Let me begin with the two sequences, the target's first.
The target, a ribonuclease H1-like protein from the wasp Leptopilina heterotoma: MEPKKYNLSSDETGFTNVYTDGACLGNGRSSPKAGIGVFFETDHPLNISAPVDGKQTNNAAELQSATSAVLQAQKAGITKLRINTDSQYVIRSCTEWIPRRKTNGWAKASGKPVENKEQLQDLDRAISSLEVDWKHVPGHSGHPGNSQADDLAKRGAKR
The binder we started from, a 63-residue miniprotein: MREDFGPYSLTGLRILYRIPVHDLGSPDARRFVEVFDRVEAAGENASDADVAELVALADRLMQ

Backbone model:
Amino acid sequence: MEPKKYNLSSDETGFTNVYTDGACLGNGRSSPKAGIGVFFETDHPLNISAPVDGKQTNNAAELQSATSAVLQAQKAGITKLRINTDSQYVIRSCTEWIPRRKTNGWAKASGKPVENKEQLQDLDRAISSLEVDWKHVPGHSGHPGNSQADDLAKRGAKR
Amino acid sequence: MREDFGPYSLTGLRILYRIPVHDLGSPDARRFVEVFDRVEAAGENASDADVAELVALADRLMQ
């Protein structure tokens, strides 16, 4: 195991904390713009602020921010990652829906396509390489890490 | 742009590409960026070899 070169803190169980958030500016308008925010530590080179690729929706932003956080952690040699998010959609996708859909072949009985299937599969593939713990943080609660991720996401959406 | 990247979506590859690539000592990450740039620049004319290499690099980077 190669030594880790980033001086990120871990808690007593060995988990590194990351905060992810998605933003969708102009929601319900003619030209929504979505962005992602990934926050590890203030001014840290692993932080991400970027536009959403593809569909400009809040759920797409949340999925892409989570995928980006996992991939960033993997590249940094982090093996135990706690993802803090205010998105119940992402948490339920990863802890409930993806495991069930993998056993059902990703097809709904109704024949309707699974919304965001490709992005869900991307996220599932990314998290398979490390130990991921999910923690829900209430949005707009004043939590510093979530507030930083929110700011990064909003700036990403404006790019 | 090509659309035939095996199990990977174009969105997934673009996420992998847009994550800031610092010098992490990973030749695969640096090579991925190089090959992705070439595939994107060539658009539909990207070679099968480059597409295959990009998929193989993604496989290794997502391990």

The target sequence may be only one domain of the protein. Enzymes of this family cut the RNA strand of RNA-DNA hybrids. The site was mostly helical: K5 and Y6, then Q64 to K75, then E118 to A126. Strand residues such as I48 and A50 and the loop residues D53 and S129 completed it. It mixed a greasy spot at L71 with acids (D53, E118, D122) and bases (K75, R125). Every structure here, and every step up or down in binding, was computed; nobody has measured any of it. For the starting binder, the model settled on no reliable placement.

The first mutant carried three edits: G to F at position 12, L to M at position 24 and A to E at position 49. It ranked higher in predicted binding and became the running best. F12, on the binder's first helix, lay against the target's T67, L71, D122 and R125. M24, in a loop, and E49, on the third helix, held no lasting contact. A large aromatic ring probably gave helix 1 something to press on the target, though the three edits were never separated.

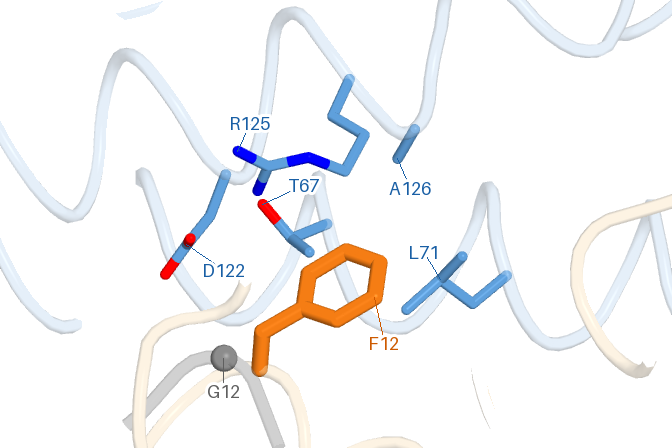
Close-up of G to F at position 12, with the old side chain in gray, the new one in orange and the target's T67, L71, D122, R125 and A126 in blue. The close-ups each come from a single predicted structure, whose polar contacts are dashed; the text goes by what most predictions agree on, which may be fewer bonds.

Next came L to W at position 16, M to Q at position 62 and Q to Y at position 63. This mutant ranked lower, so the running best stayed. W16, on helix 1, gained contact with the target's L71 and K75. In the tail loop, M62 had rested on L71, whereas Q62 made a hydrogen bond to Q74 through its backbone. Residue 63 touched Q74 only lightly before and after. These contacts don't explain the drop.

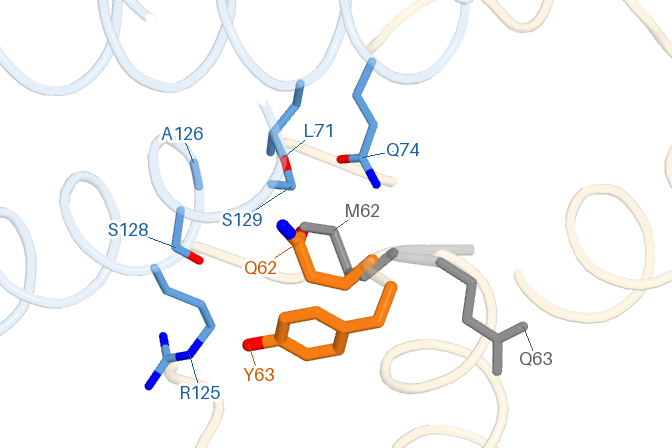
Close-up of M to Q at position 62 and Q to Y at position 63, with the target's L71, Q74, R125, A126, S128 and S129.

The following mutant combined T to R at position 11, V to A at position 21 and M to R at position 62. It ranked far lower and was dropped. In the running best, T11 hydrogen-bonded to the target's D53 and also touched Q64, V21 lay on K75, and M62 lay on L71. With the edits, the model lost its reliable placement, so the new side chains can't be read. Shrinking V21 may have cost some greasy contact.

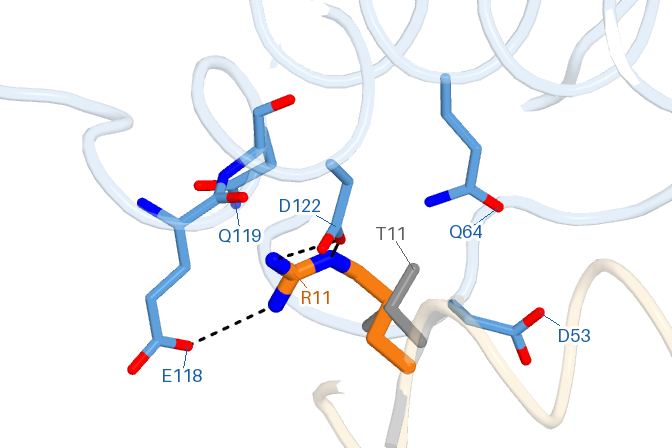
Close-up of T to R at position 11, with the target's D53, Q64, E118, Q119 and D122.

Then four edits went onto helix 1: R to N at position 14, L to E at position 16, I to Q at position 19 and V to D at position 21. The mutant ranked far lower. R14 had formed a salt bridge with the target's D53, I19 had covered L71 and Q72, and V21 had lain on K75; L16 had no lasting contact. No dependable placement survived. N14 carries no charge to pair with D53, which may be part of the reason.

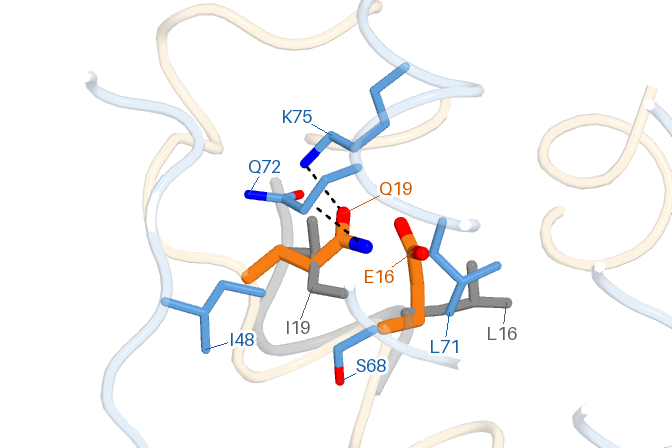
Close-up of L to E at position 16 and I to Q at position 19, with the target's I48, S68, L71, Q72 and K75.

The next mutant had P to Y at position 20, H to E at position 22 and M to P at position 62. It ranked far higher and became the running best. Y20, near the end of helix 1, now lay on the target's K75, where P20 had met nothing. H22 gave up its contact with Y6, and P62 moved from L71 to Q74. Elsewhere, L16 reached L71, D23 hydrogen-bonded to Y6, and the backbone of Q63 bonded to S129, while F12 let go of R125. Y20's size may have helped it cover K75, but no single edit can take the credit.

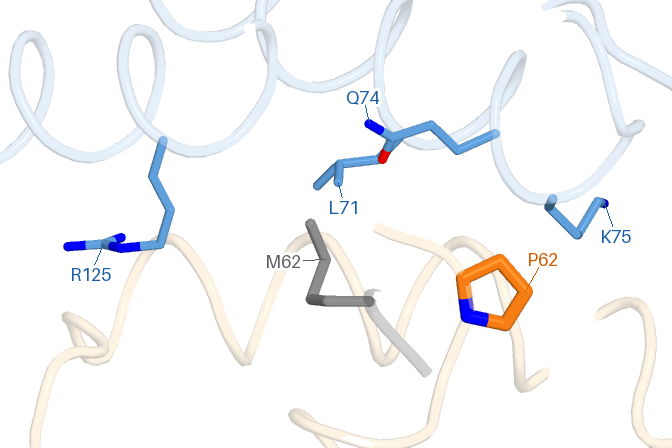
Close-up of M to P at position 62, with the target's L71, Q74, K75 and R125.

Four edits followed: F to Y at position 12, M to L at position 24, P to D at position 27 and D to S at position 59. This mutant ranked higher and was carried forward. Y12 kept the target's L71 and D122 and regained R125. Positions 24, 27 and 59 met nothing steady before or after, and the tail loop lost its contacts with Q74. The polar end of tyrosine probably suits a spot where a greasy residue sits beside charged ones.

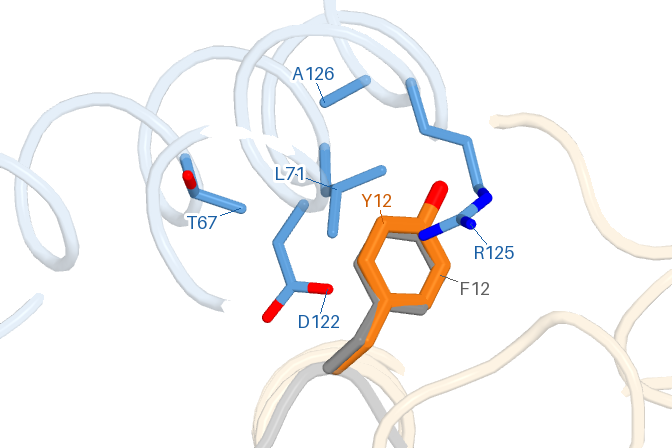
Close-up of F to Y at position 12, with the target's T67, L71, D122, R125 and A126.

After that came Y to N at position 8, T to V at position 11, Y to W at position 12 and R to N at position 18. The mutant ranked lower. N8 swapped packing on the target's R125 for a hydrogen bond to it. V11 still touched D53 and Q64 but lost the hydrogen bond to D53, plausibly because valine's side chain is not polar. W12 touched more than Y12 had, adding T67 and A126. N18 hardly reached A50, which R18 had covered. More contact at position 12 did not rescue the set.

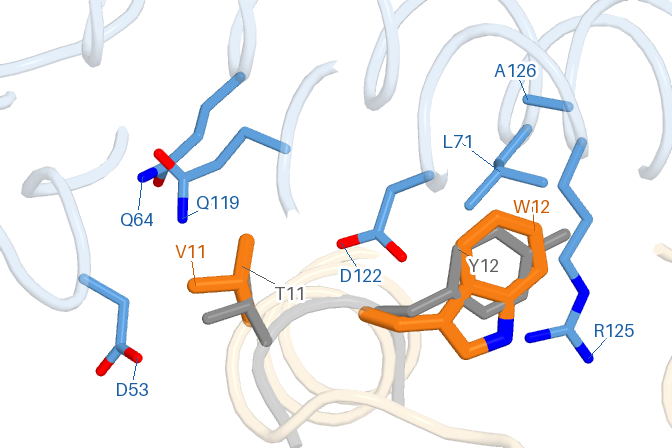
Close-up of T to V at position 11 and Y to W at position 12, with the target's D53, Q64, L71, Q119, D122, R125 and A126.

Another mutant paired T to R at position 11 with D to G at position 23 and P to R at position 62. It ranked far lower. R11 formed salt bridges with the target's E118 and D122, yet gave up the hydrogen bond to D53. At position 23, in the loop after helix 1, D23 had bonded to Y6 and paired with K75; G23 did neither. R62 bonded to S128, and through its backbone to Q74. Losing D23's negative charge opposite K75 is a likely part of the cost.

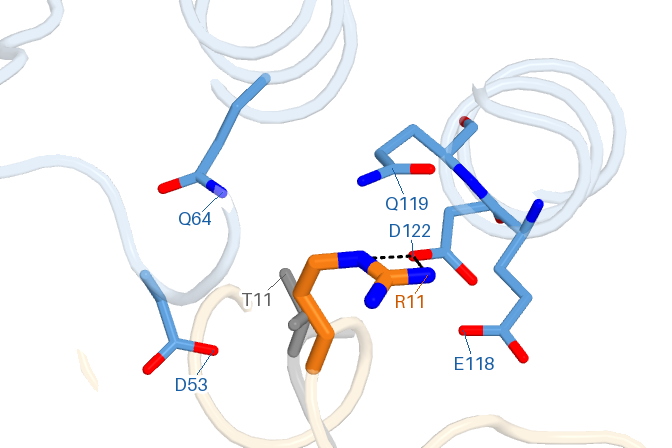
Close-up of T to R at position 11, with the target's D53, Q64, E118, Q119 and D122.

P to L at position 7, T to S at position 11, L to A at position 16 and R to I at position 18 were then tried together, and the mutant ranked far lower. In the running best, P7's backbone bonded to the target's R125, T11 held D53, L16 covered L71, and R18 lay on A50. The model found no trustworthy placement for the mutant. Alanine offers L71 much less greasy surface than leucine, a possible contributor.

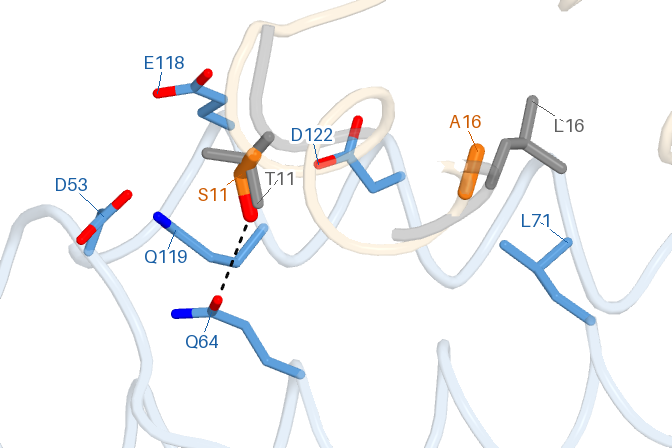
Close-up of T to S at position 11 and L to A at position 16, with the target's D53, Q64, L71, E118, Q119 and D122.

P to S at position 7, Y to E at position 12 and D to Q at position 23 gave a mutant that also ranked far lower. S7 made only light contact with the target's R125. E12 formed a salt bridge with R125 but sat close to D122, another acid, and no longer covered L71. Q23 kept the bond to Y6 and lost K75. Repulsion between E12 and D122 probably hurt.

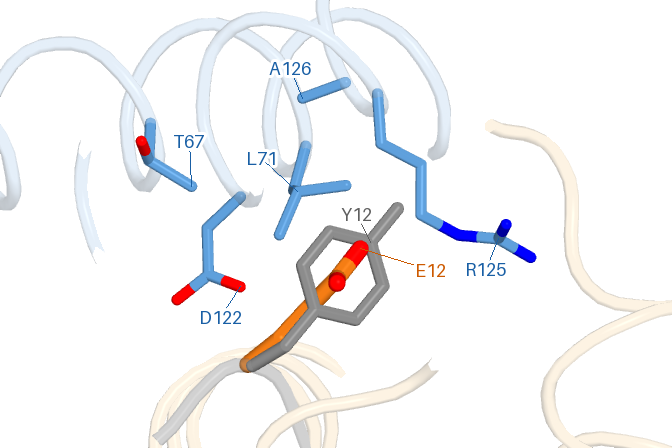
Close-up of Y to E at position 12, with the target's T67, L71, D122, R125 and A126.

The next four edits were L to F at position 16, I to K at position 19, Y to E at position 20 and D to L at position 23. The mutant ranked far lower, again without a placement to rely on. Before the edits, all but L16 had touched the target's K75; L16 and I19 covered L71, and D23 also held Y6. K19 would bring a positive charge toward K75, which may have worked against it.

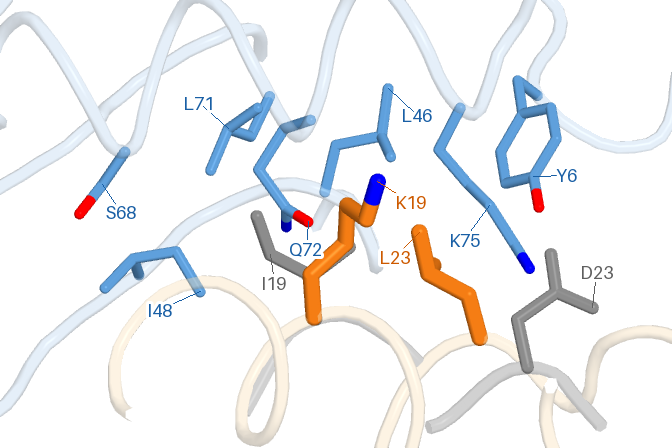
Close-up of I to K at position 19 and D to L at position 23, with the target's Y6, L46, I48, S68, L71, Q72 and K75.

T to G at position 11, L to H at position 16, Y to F at position 20 and P to I at position 62 came next, and this mutant ranked far lower. G11 only grazed the target's D53 and E118; with no side chain, it presumably could not replace threonine's bond. H16 still lay on L71. F20 lost K75, and so did D23, although it was unedited. I62 held nothing steadily.

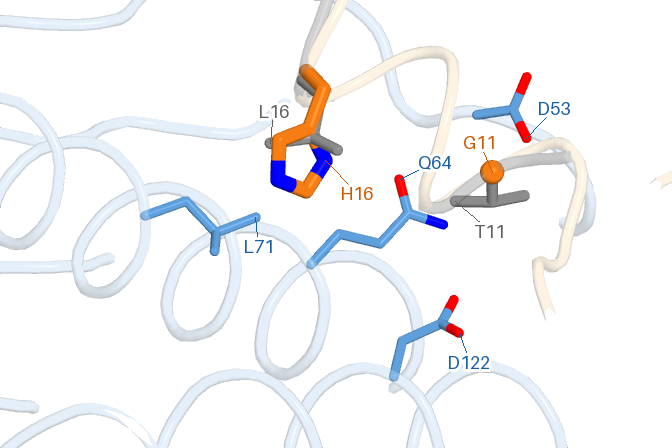
Close-up of T to G at position 11 and L to H at position 16, with the target's D53, Q64, L71 and D122.

With S to E at position 9, T to E at position 11 and Y to Q at position 20, the mutant ranked far lower. S9, in the loop before helix 1, had touched the target's E118 and bonded to D122; T11 had held D53, and Y20 had covered K75. The placement became unreliable. Two new acids facing D53, E118 and D122 would be expected to repel.

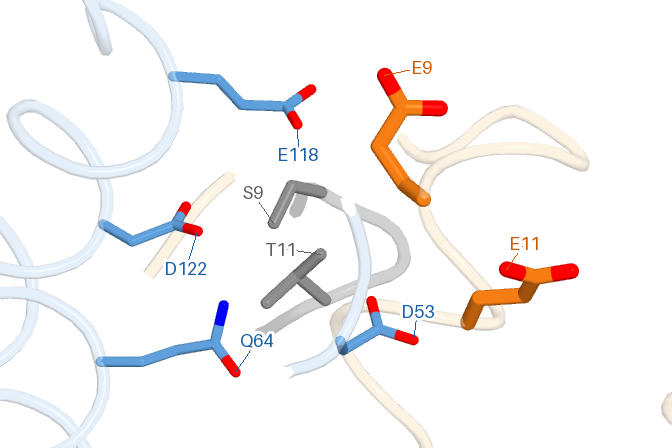
Close-up of S to E at position 9 and T to E at position 11, laid onto the earlier design's pose, with the target's D53, Q64, E118 and D122.

T to R at position 11 returned with Y to F at position 12, E to R at position 22 and V to K at position 55. This mutant, too, ranked far lower. R11 again paired with the target's E118 and D122 and lost its bond to D53. F12 kept all three of Y12's partners, and K55 met nothing. R22 came near the target's R159, and that like charge may have contributed.

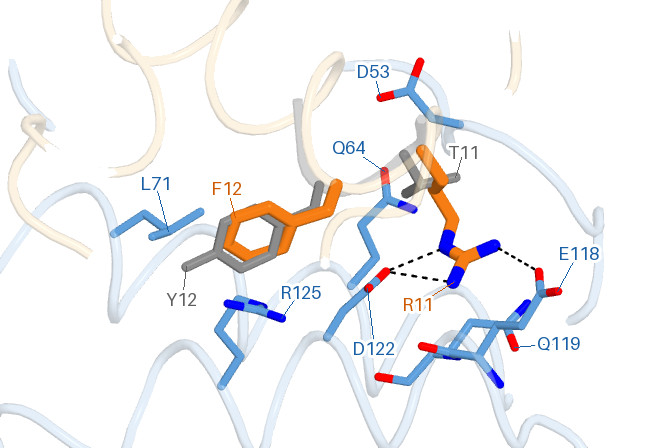
Close-up of T to R at position 11 and Y to F at position 12, with the target's D53, Q64, L71, E118, Q119, D122 and R125.

Y to G at position 12, D to P at position 27 and P to M at position 62 made a mutant that ranked lower. G12 kept only a backbone hydrogen bond to the target's D122. M62 gained L71, R125 and A126, while P27 touched nothing steadily. The missing side chain at position 12 is a likely cost, one that M62's added contacts did not offset.

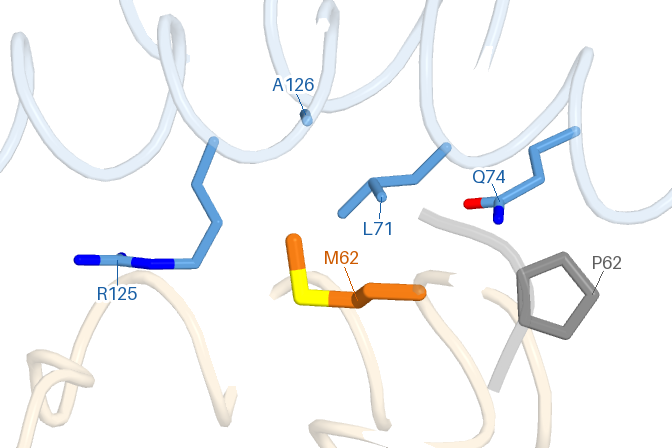
Close-up of P to M at position 62, with the old binder laid onto the new pose and the target's L71, Q74, R125 and A126.

T to I at position 11, Y to S at position 12 and P to S at position 62 also ranked lower. I11 still touched the target's D53 and Q64 and added Q119, but lost the hydrogen bond. S12 kept D122 and lost L71 and R125, probably because serine is so small. S62 made only light contacts.

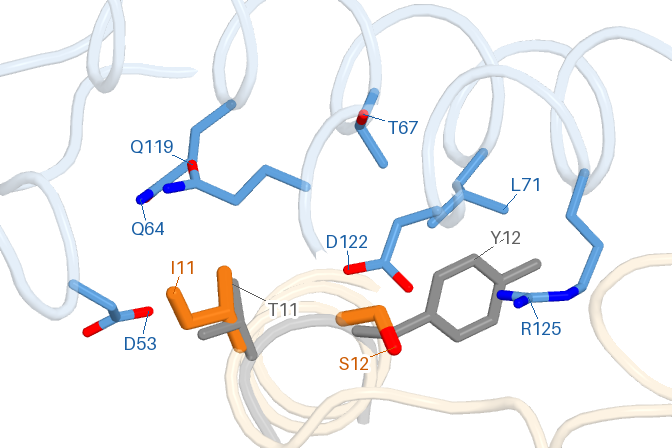
Close-up of T to I at position 11 and Y to S at position 12, with the target's D53, Q64, T67, L71, Q119, D122 and R125.

That left the mutant with Y12, L24, D27 and S59 as the overall best, built on the earlier E49, Y20, E22 and P62. It ranked far higher than the starting binder, with a confidently modelled interface.
The best design: MREDFGPYSLTYLRILYRIYVEDLGSDDARRFVEVFDRVEAAGENASDEDVAELVALASRLPQ

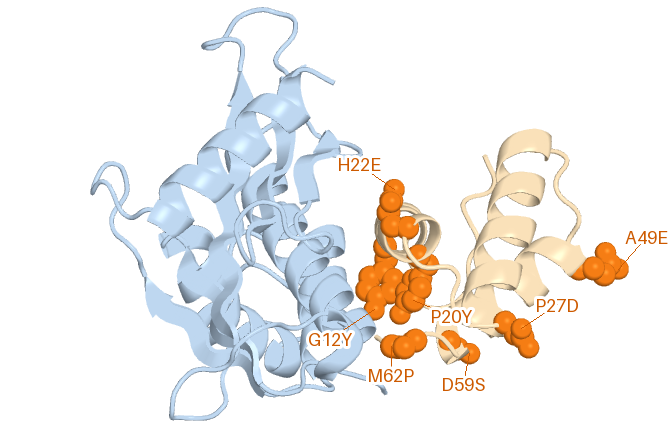
The whole complex, target in pale blue and binder in pale orange, with the side chains that differ from the start as orange spheres.

So what does this target want? The predictions favor a first helix that carries most of the interface. At position 12 they favor tyrosine, an aromatic with a polar end, over L71, D122 and R125; glycine, serine and glutamate all came in mutants that ranked lower, as did tryptophan, despite its extra contacts. At position 11, keep threonine: seven replacements, small, greasy or charged, all sat in losing sets. Keep R14 for D53, and greasy L16 and I19 for L71. Toward K75, keep Y20 and the acid D23. In the loop before the helix, P7, Y8 and S9 are best left alone. Avoid new acids near D53, E118 and D122, and extra positive charge near K75. Proline at position 62 arrived with a large gain, but its contacts were light, so its own share is unclear. Most edits came in groups, so treat these as leanings, not rules.